# Mutation trials on a minibinder against a bacterial protein-tyrosine-phosphatase

The target was a bacterial protein-tyrosine-phosphatase.

Target sequence: MAPSVLFVCLGNICRSPLAEAAFREEARRIHLDAITDSAGTGGWHVDSPPDPRAQAVALKNGVDISALRGRQVQPADYRRFTHLVAMDHDNLANLRRLAPPDATAELSLLLDHVEGRAGQAVADPYFGEDDGFDVTWADVTAGARALAAELQRRRG

Starting binder sequence: DEEEEEFLELLEKLKEALESGEPIEDFDEIMKQFYKIYDRLPKSKKRKYEKIEKEMYRIYKKAQRKAQ

All structures and outcomes below were predicted by a model rather than measured, and real binding may differ.

Trial 1. Tyr35→Trp, in the binder's second helix, scored far below the starting design. The tyrosine had rested against target Trp44 and His45, whereas the tryptophan variant could not be placed reliably on the target. Tryptophan is also aromatic, but it is bulkier and lacks the hydroxyl, so the site may have required more than aromatic character.

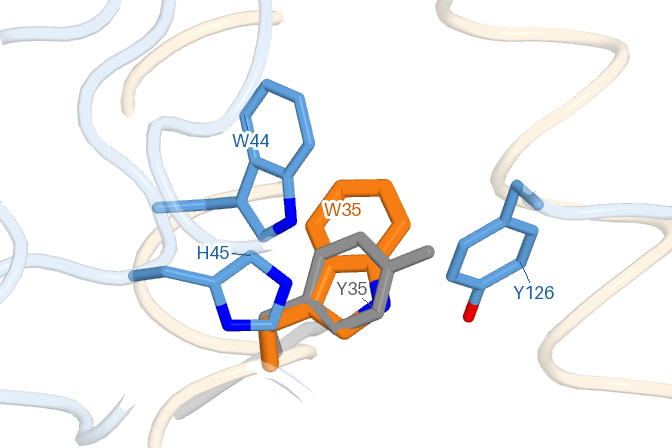
Tyr35→Trp, with the old side chain in gray, the new one in orange, and target Trp44, His45 and Tyr126 in blue. The close-ups each come from a single predicted structure, whose polar contacts are dashed; the text counts only contacts that most of the models share.

Trial 2. Glu53→Arg, in the binder's third helix, was strongly disfavored by the calculation. The glutamate had hydrogen-bonded to target Tyr126 and lain against Tyr126 and Phe127. With arginine, no dependable complex emerged. A carboxylate can accept a hydrogen bond from a tyrosine hydroxyl, a role that the longer, positively charged arginine probably could not fill.

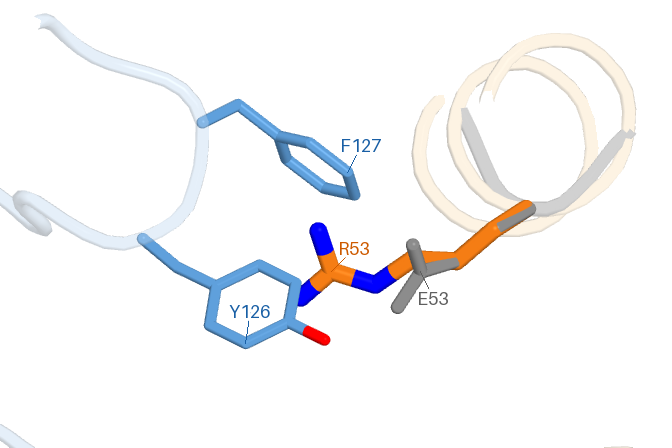
Glu53→Arg beside target Tyr126 and Phe127, with the variant laid onto the earlier design's pose.

Trial 3. Tyr57→Phe, in the third helix, scored about level with the starting design and was not kept. Phenylalanine preserved the packing against target Leu10, Trp44 and Phe127 and added Tyr126, but lost the hydrogen bond to target Asp124. The ring seemed to be the useful part, with the hydroxyl either dispensable or offset by the new packing.

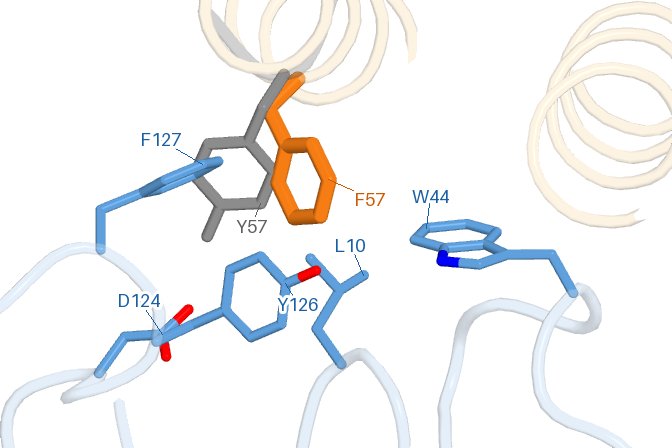
Tyr57→Phe among target Leu10, Trp44, Asp124, Tyr126 and Phe127.

Trial 4. With Tyr35→Met, in the second helix, the binder scored far below the starting design. The tyrosine's contacts with target Trp44 and His45 gave way to an uncertain placement of the whole binder. Methionine is hydrophobic but flexible, and it may have been a poor substitute for a flat, rigid ring against these target residues.

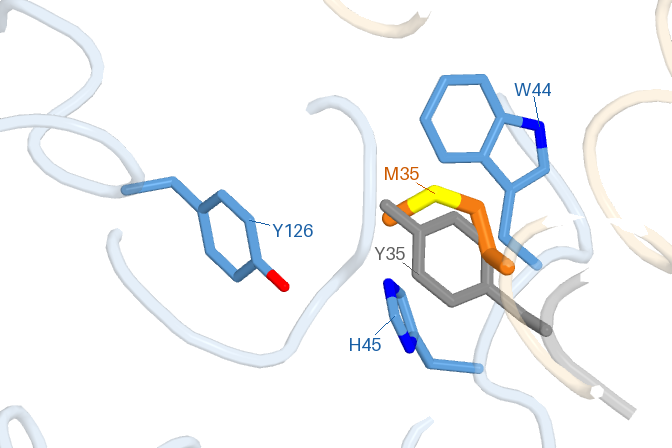
Tyr35→Met near target Trp44, His45 and Tyr126, with the variant superimposed on the earlier design's pose.

Trial 5. Tyr60→Arg, in the third helix, was heavily disfavored. The tyrosine had covered target Leu10 and Trp44, and the model found no convincing arrangement for the arginine variant. A charged group was plausibly costly beside this largely nonpolar patch. The starting sequence remained the working design.

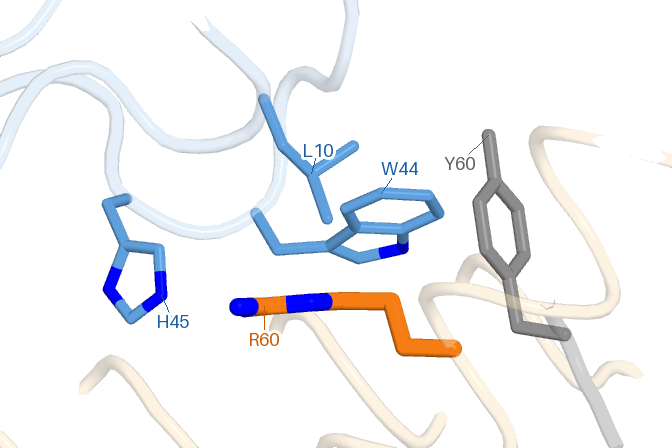
Tyr60→Arg with target Leu10, Trp44 and His45.

Trial 6. Ser20→Asn, in the first helix, scored above the working design and was carried forward. Neither side chain made a consistent contact with the target. Elsewhere, binder Asp28 gained a hydrogen bond to the backbone of target Gly43, while binder Glu50 and Tyr60 came against target Phe127 and Gly42, respectively. Binder Lys32 parted from target Gly43, binder Tyr35 from target His45, and binder Arg65 lost its salt bridge to target Asp90. Any effect was presumably indirect, and these exchanges did not clearly explain it.

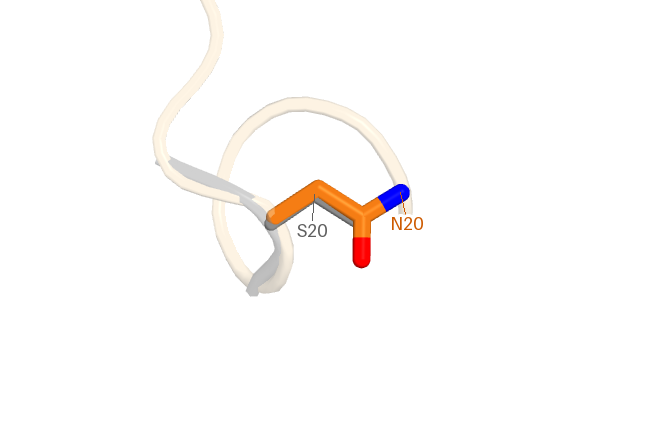
Ser20→Asn, with the old binder laid onto the new pose and no target residue near enough to draw.

Trial 7. Glu53→Ala, in the third helix, scored far below the working design. The glutamate had reached target Tyr126 and Phe127, but the alanine variant had no trustworthy position on the target. A methyl group offers little packing surface and no hydrogen bond, so truncation probably removed both of the glutamate's roles.

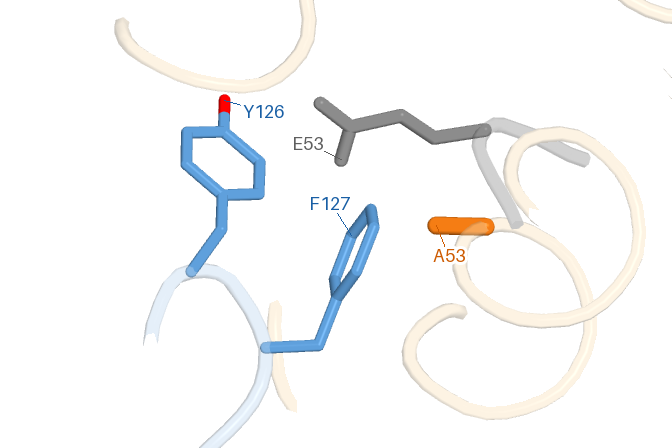
Glu53→Ala next to target Tyr126 and Phe127.

Trial 8. Tyr60→Val, in the third helix, was disfavored by the calculation. Valine still touched target Trp44 but no longer reached Leu10 or Gly42. Among other shifts, binder Gln64 lost a hydrogen bond to the backbone of target Thr41, and binder Arg65 recovered its salt bridge to target Asp90. Together with the arginine result, this suggested that a small nonpolar group was better tolerated than a charge, but covered too little of the patch.

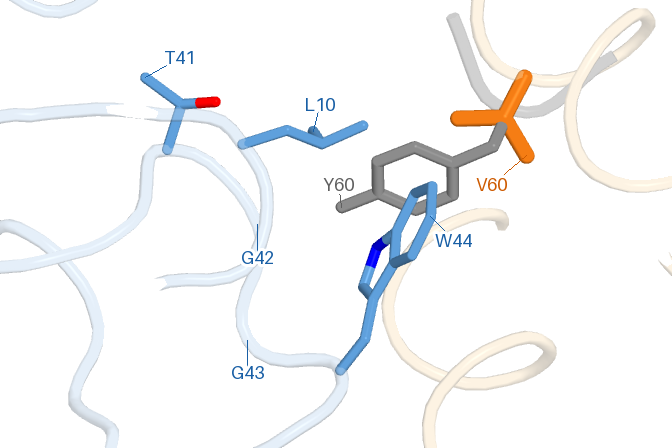
Tyr60→Val with target Leu10, Thr41, Gly42, Gly43 and Trp44.

Trial 9. After Glu53→Gln, in the third helix, the binder scored below the working design. Glutamine kept the hydrogen bond to target Tyr126 and the contact with Phe127, but no longer packed against Tyr126. Its similar length and polar tip may explain why it cost less than alanine or arginine, while the remaining deficit pointed to a preference for the carboxylate itself.

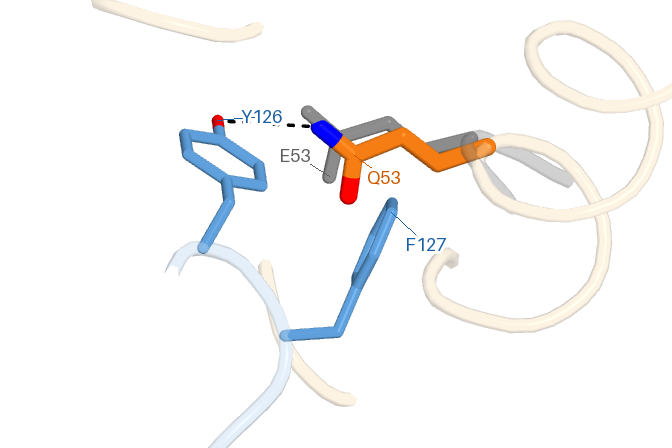
Glu53→Gln alongside target Tyr126 and Phe127.

Trial 10. Asp28→Pro, in the second helix, was strongly disfavored. The aspartate had sat against target Gly43 and hydrogen-bonded to its backbone. With proline, the model could not settle on a complex. Proline has no polar side-chain group and restricts the backbone, so either the missing bond or a change in the helix could have been responsible.

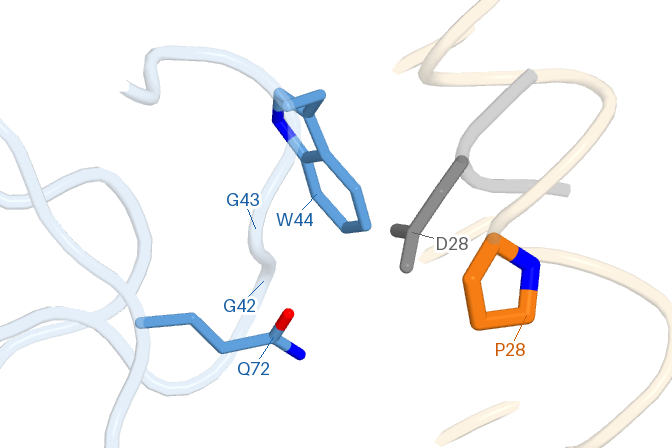
Asp28→Pro near target Gly42, Gly43, Trp44 and Gln72.

Trial 11. Glu50→Ala, in the third helix, scored below the working design. The glutamate had leaned on target Phe127, which alanine only grazed. The salt bridge from binder Arg65 to target Asp90 returned, evidently without making up the difference. The glutamate's methylene groups may have provided useful cover for the target's aromatic ring.

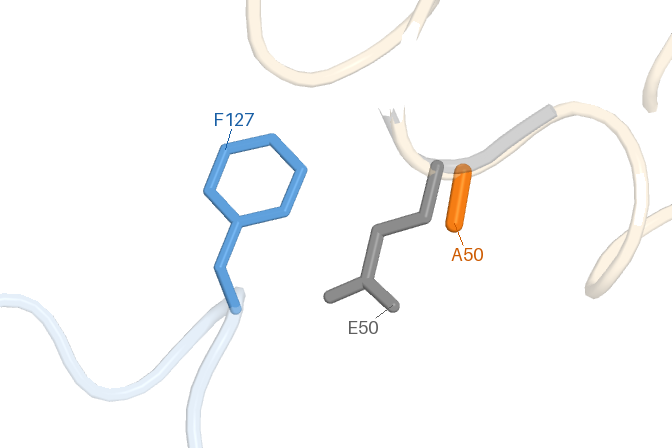
Glu50→Ala beside target Phe127.

Trial 12. For Glu53→Val, in the third helix, the result lay far below the working design. In place of the glutamate's contacts with target Tyr126 and Phe127, there was no reliably modelled interface. Although those neighbors are aromatic, a short, branched hydrophobic group did not suit them, probably because the position needed both reach and a hydrogen-bond acceptor.

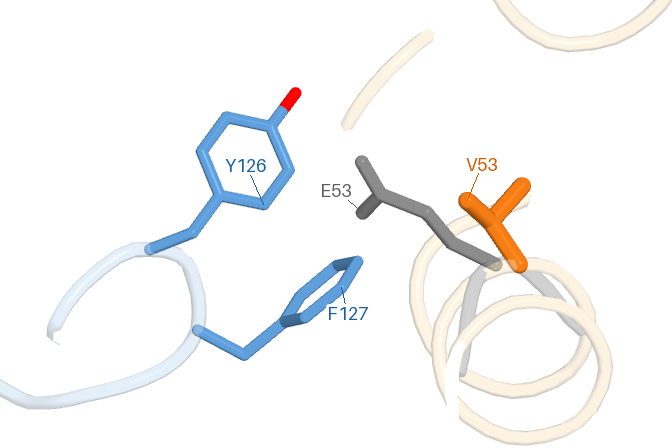
Glu53→Val with target Tyr126 and Phe127.

Trial 13. Tyr35→Leu, in the second helix, was sharply disfavored by the calculation. In the working design the tyrosine lay against target Trp44, whereas the leucine variant's placement was uncertain. Tryptophan, methionine and leucine had all fared similarly, which implied a need for tyrosine's particular shape or its hydroxyl. These mutations did not separate the two possibilities.

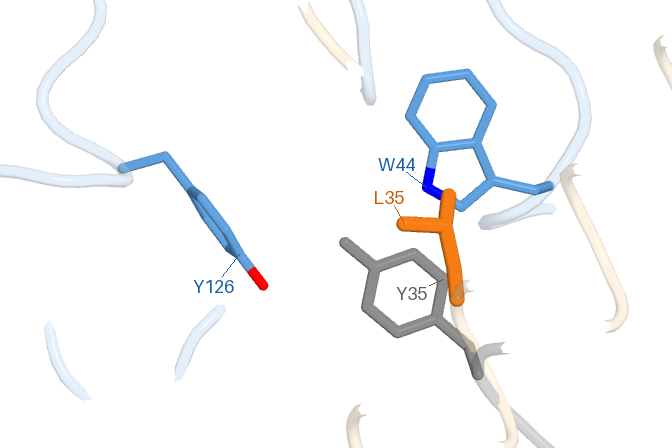
Lying near target Trp44 and Tyr126, Tyr35→Leu is shown with the variant laid onto the earlier design's pose.

Trial 14. Lys32→Met, in the second helix, scored below the working design. Methionine rested on target Trp44 just as lysine had, so that contact did not explain the result. Elsewhere, binder Asp28 lost its hydrogen bond to target Gly43, and binder Glu50 and Tyr60 drew away from target Phe127 and Leu10, respectively. Gains, including a hydrogen bond from binder Tyr57 to target Trp44, apparently did not compensate.

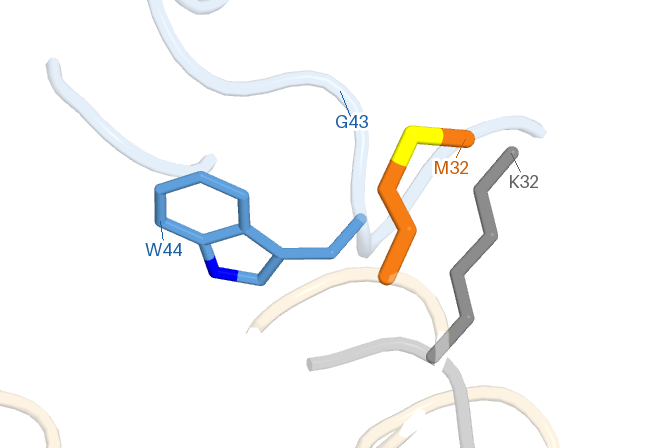
Lys32→Met next to target Gly43 and Trp44.

Trial 15. Asp28→Glu, in the second helix, scored about the same as the working design and was not adopted. Longer by a methylene group, glutamate kept the hydrogen bond to the backbone of target Gly43, packed against Trp44 and formed a hydrogen bond to Gln72. Binder Lys32, Tyr35 and Arg65 regained their starting contacts, but binder Glu50 left target Phe127, and binder Tyr60 left target Leu10 and Gly42. The gains and losses may have cancelled.

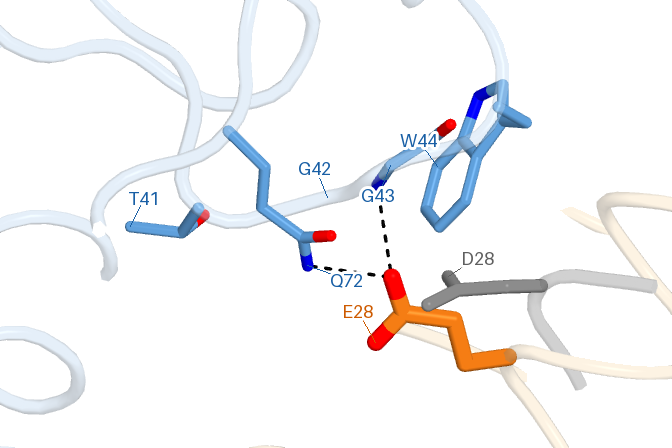
Asp28→Glu among target Thr41, Gly42, Gly43, Trp44 and Gln72.

Trial 16. Gln64→Lys, in the third helix, was heavily disfavored. Glutamine had hydrogen-bonded to target Thr41, including its backbone, and to Asn94, against which it also packed. Lysine kept only the bond to Asn94, and the binder shifted: its Asp39 formed hydrogen bonds to target His45 and Ser48, while its Asp28 lost the bond to target Gly43. An amide can both donate and accept hydrogen bonds, and probably suited this polar site better than a long, charged donor.

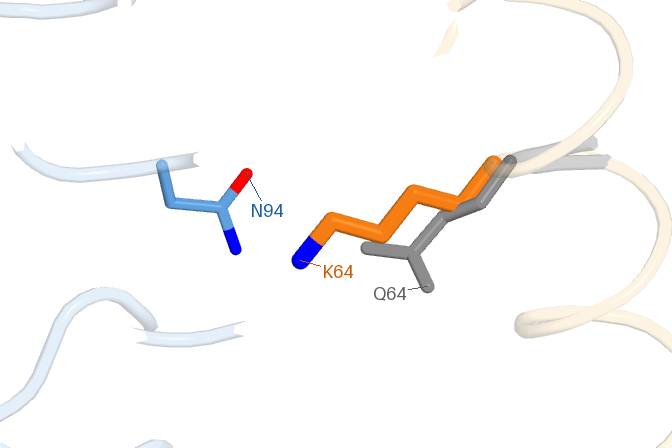
Gln64→Lys beside target Asn94, with the old binder laid onto the new pose.

Trial 17. Gln64→Asn, in the third helix, was favored by the calculation and joined Asn20 in the working design. The shorter amide held the hydrogen bond to target Asn94 and gave up those to Thr41, which were therefore unlikely to be essential. Binder Lys32, Tyr35 and Arg65 came against target Gly43, His45 and Asp90, respectively. Meanwhile, binder Asp28 lost its bond to target Gly43, and binder Glu50 and Tyr60 parted from target Phe127 and Leu10. A compact amide may have let the helices settle more comfortably.

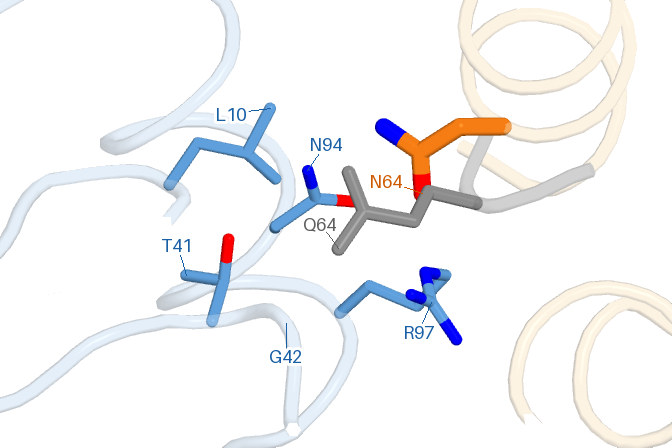
Gln64→Asn with target Leu10, Thr41, Gly42, Asn94 and Arg97.

Trial 18. Asp28→Glu, in the second helix and now alongside binder Asn64, scored above the working design and was kept. Here the aspartate had only brushed target Trp44. Glutamate packed against that residue and hydrogen-bonded to target Gln72 and the backbone of Gly43. The same mutation had been neutral in trial 15, when aspartate already reached Gly43. Its extra length seemed to pay off once Gln64→Asn had left that bond unmade.

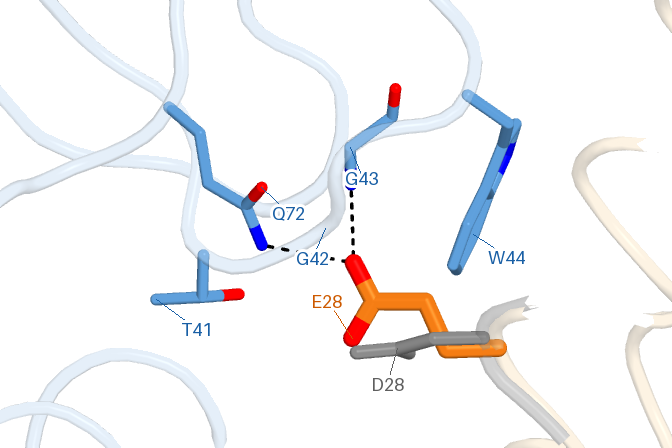
Asp28→Glu near target Thr41, Gly42, Gly43, Trp44 and Gln72.

The best design overall carried Ser20→Asn/Asp28→Glu/Gln64→Asn. It scored far above the starting design, and its interface was predicted with confidence.

Final binder sequence: DEEEEEFLELLEKLKEALENGEPIEDFEEIMKQFYKIYDRLPKSKKRKYEKIEKEMYRIYKKANRKAQ

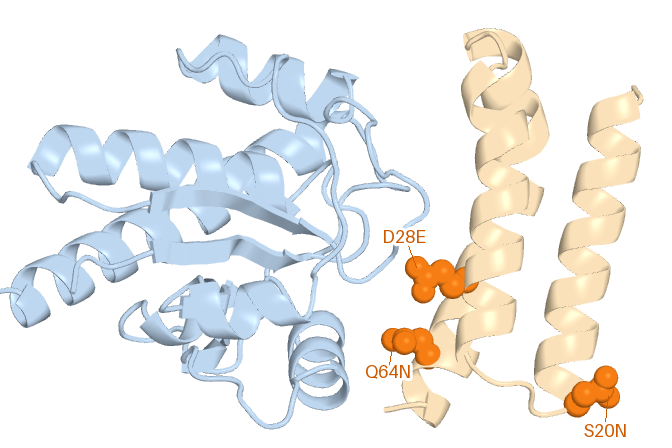
The whole final complex, with the target in pale blue, the binder in pale orange and the side chains that differ from the start as orange spheres.

The predictions favored a binder that surrounded target Trp44 from its second and third helices, using Glu28, Met31, Lys32, Tyr35, Tyr57 and Tyr60. Tyrosine was preferred over every replacement tried at binder positions 35 and 60, while phenylalanine served about equally at 57. Beside target Tyr126 and Phe127, the calculation favored glutamate at binder position 53, apparently for its combination of reach, packing and a hydrogen-bond acceptor.

Around this aromatic center, the predictions favored polar side chains of suitable length: asparagine at 64 for target Asn94 and, with that in place, glutamate at 28 for target Gly43 and Gln72. Asparagine at 20 was favored without any steady target contact. In the final model, binder Lys61 and Arg65 formed salt bridges with target Asp124 and Asp90, respectively, though neither was tested by mutation.

For predicted binding, the changes most worth avoiding were tryptophan or aliphatic residues at 35, short nonpolar residues at 53, proline at 28, and positive charges at 53, 60 or 64. Smaller penalties came with methionine at 32, alanine at 50, glutamine at 53 and valine at 60.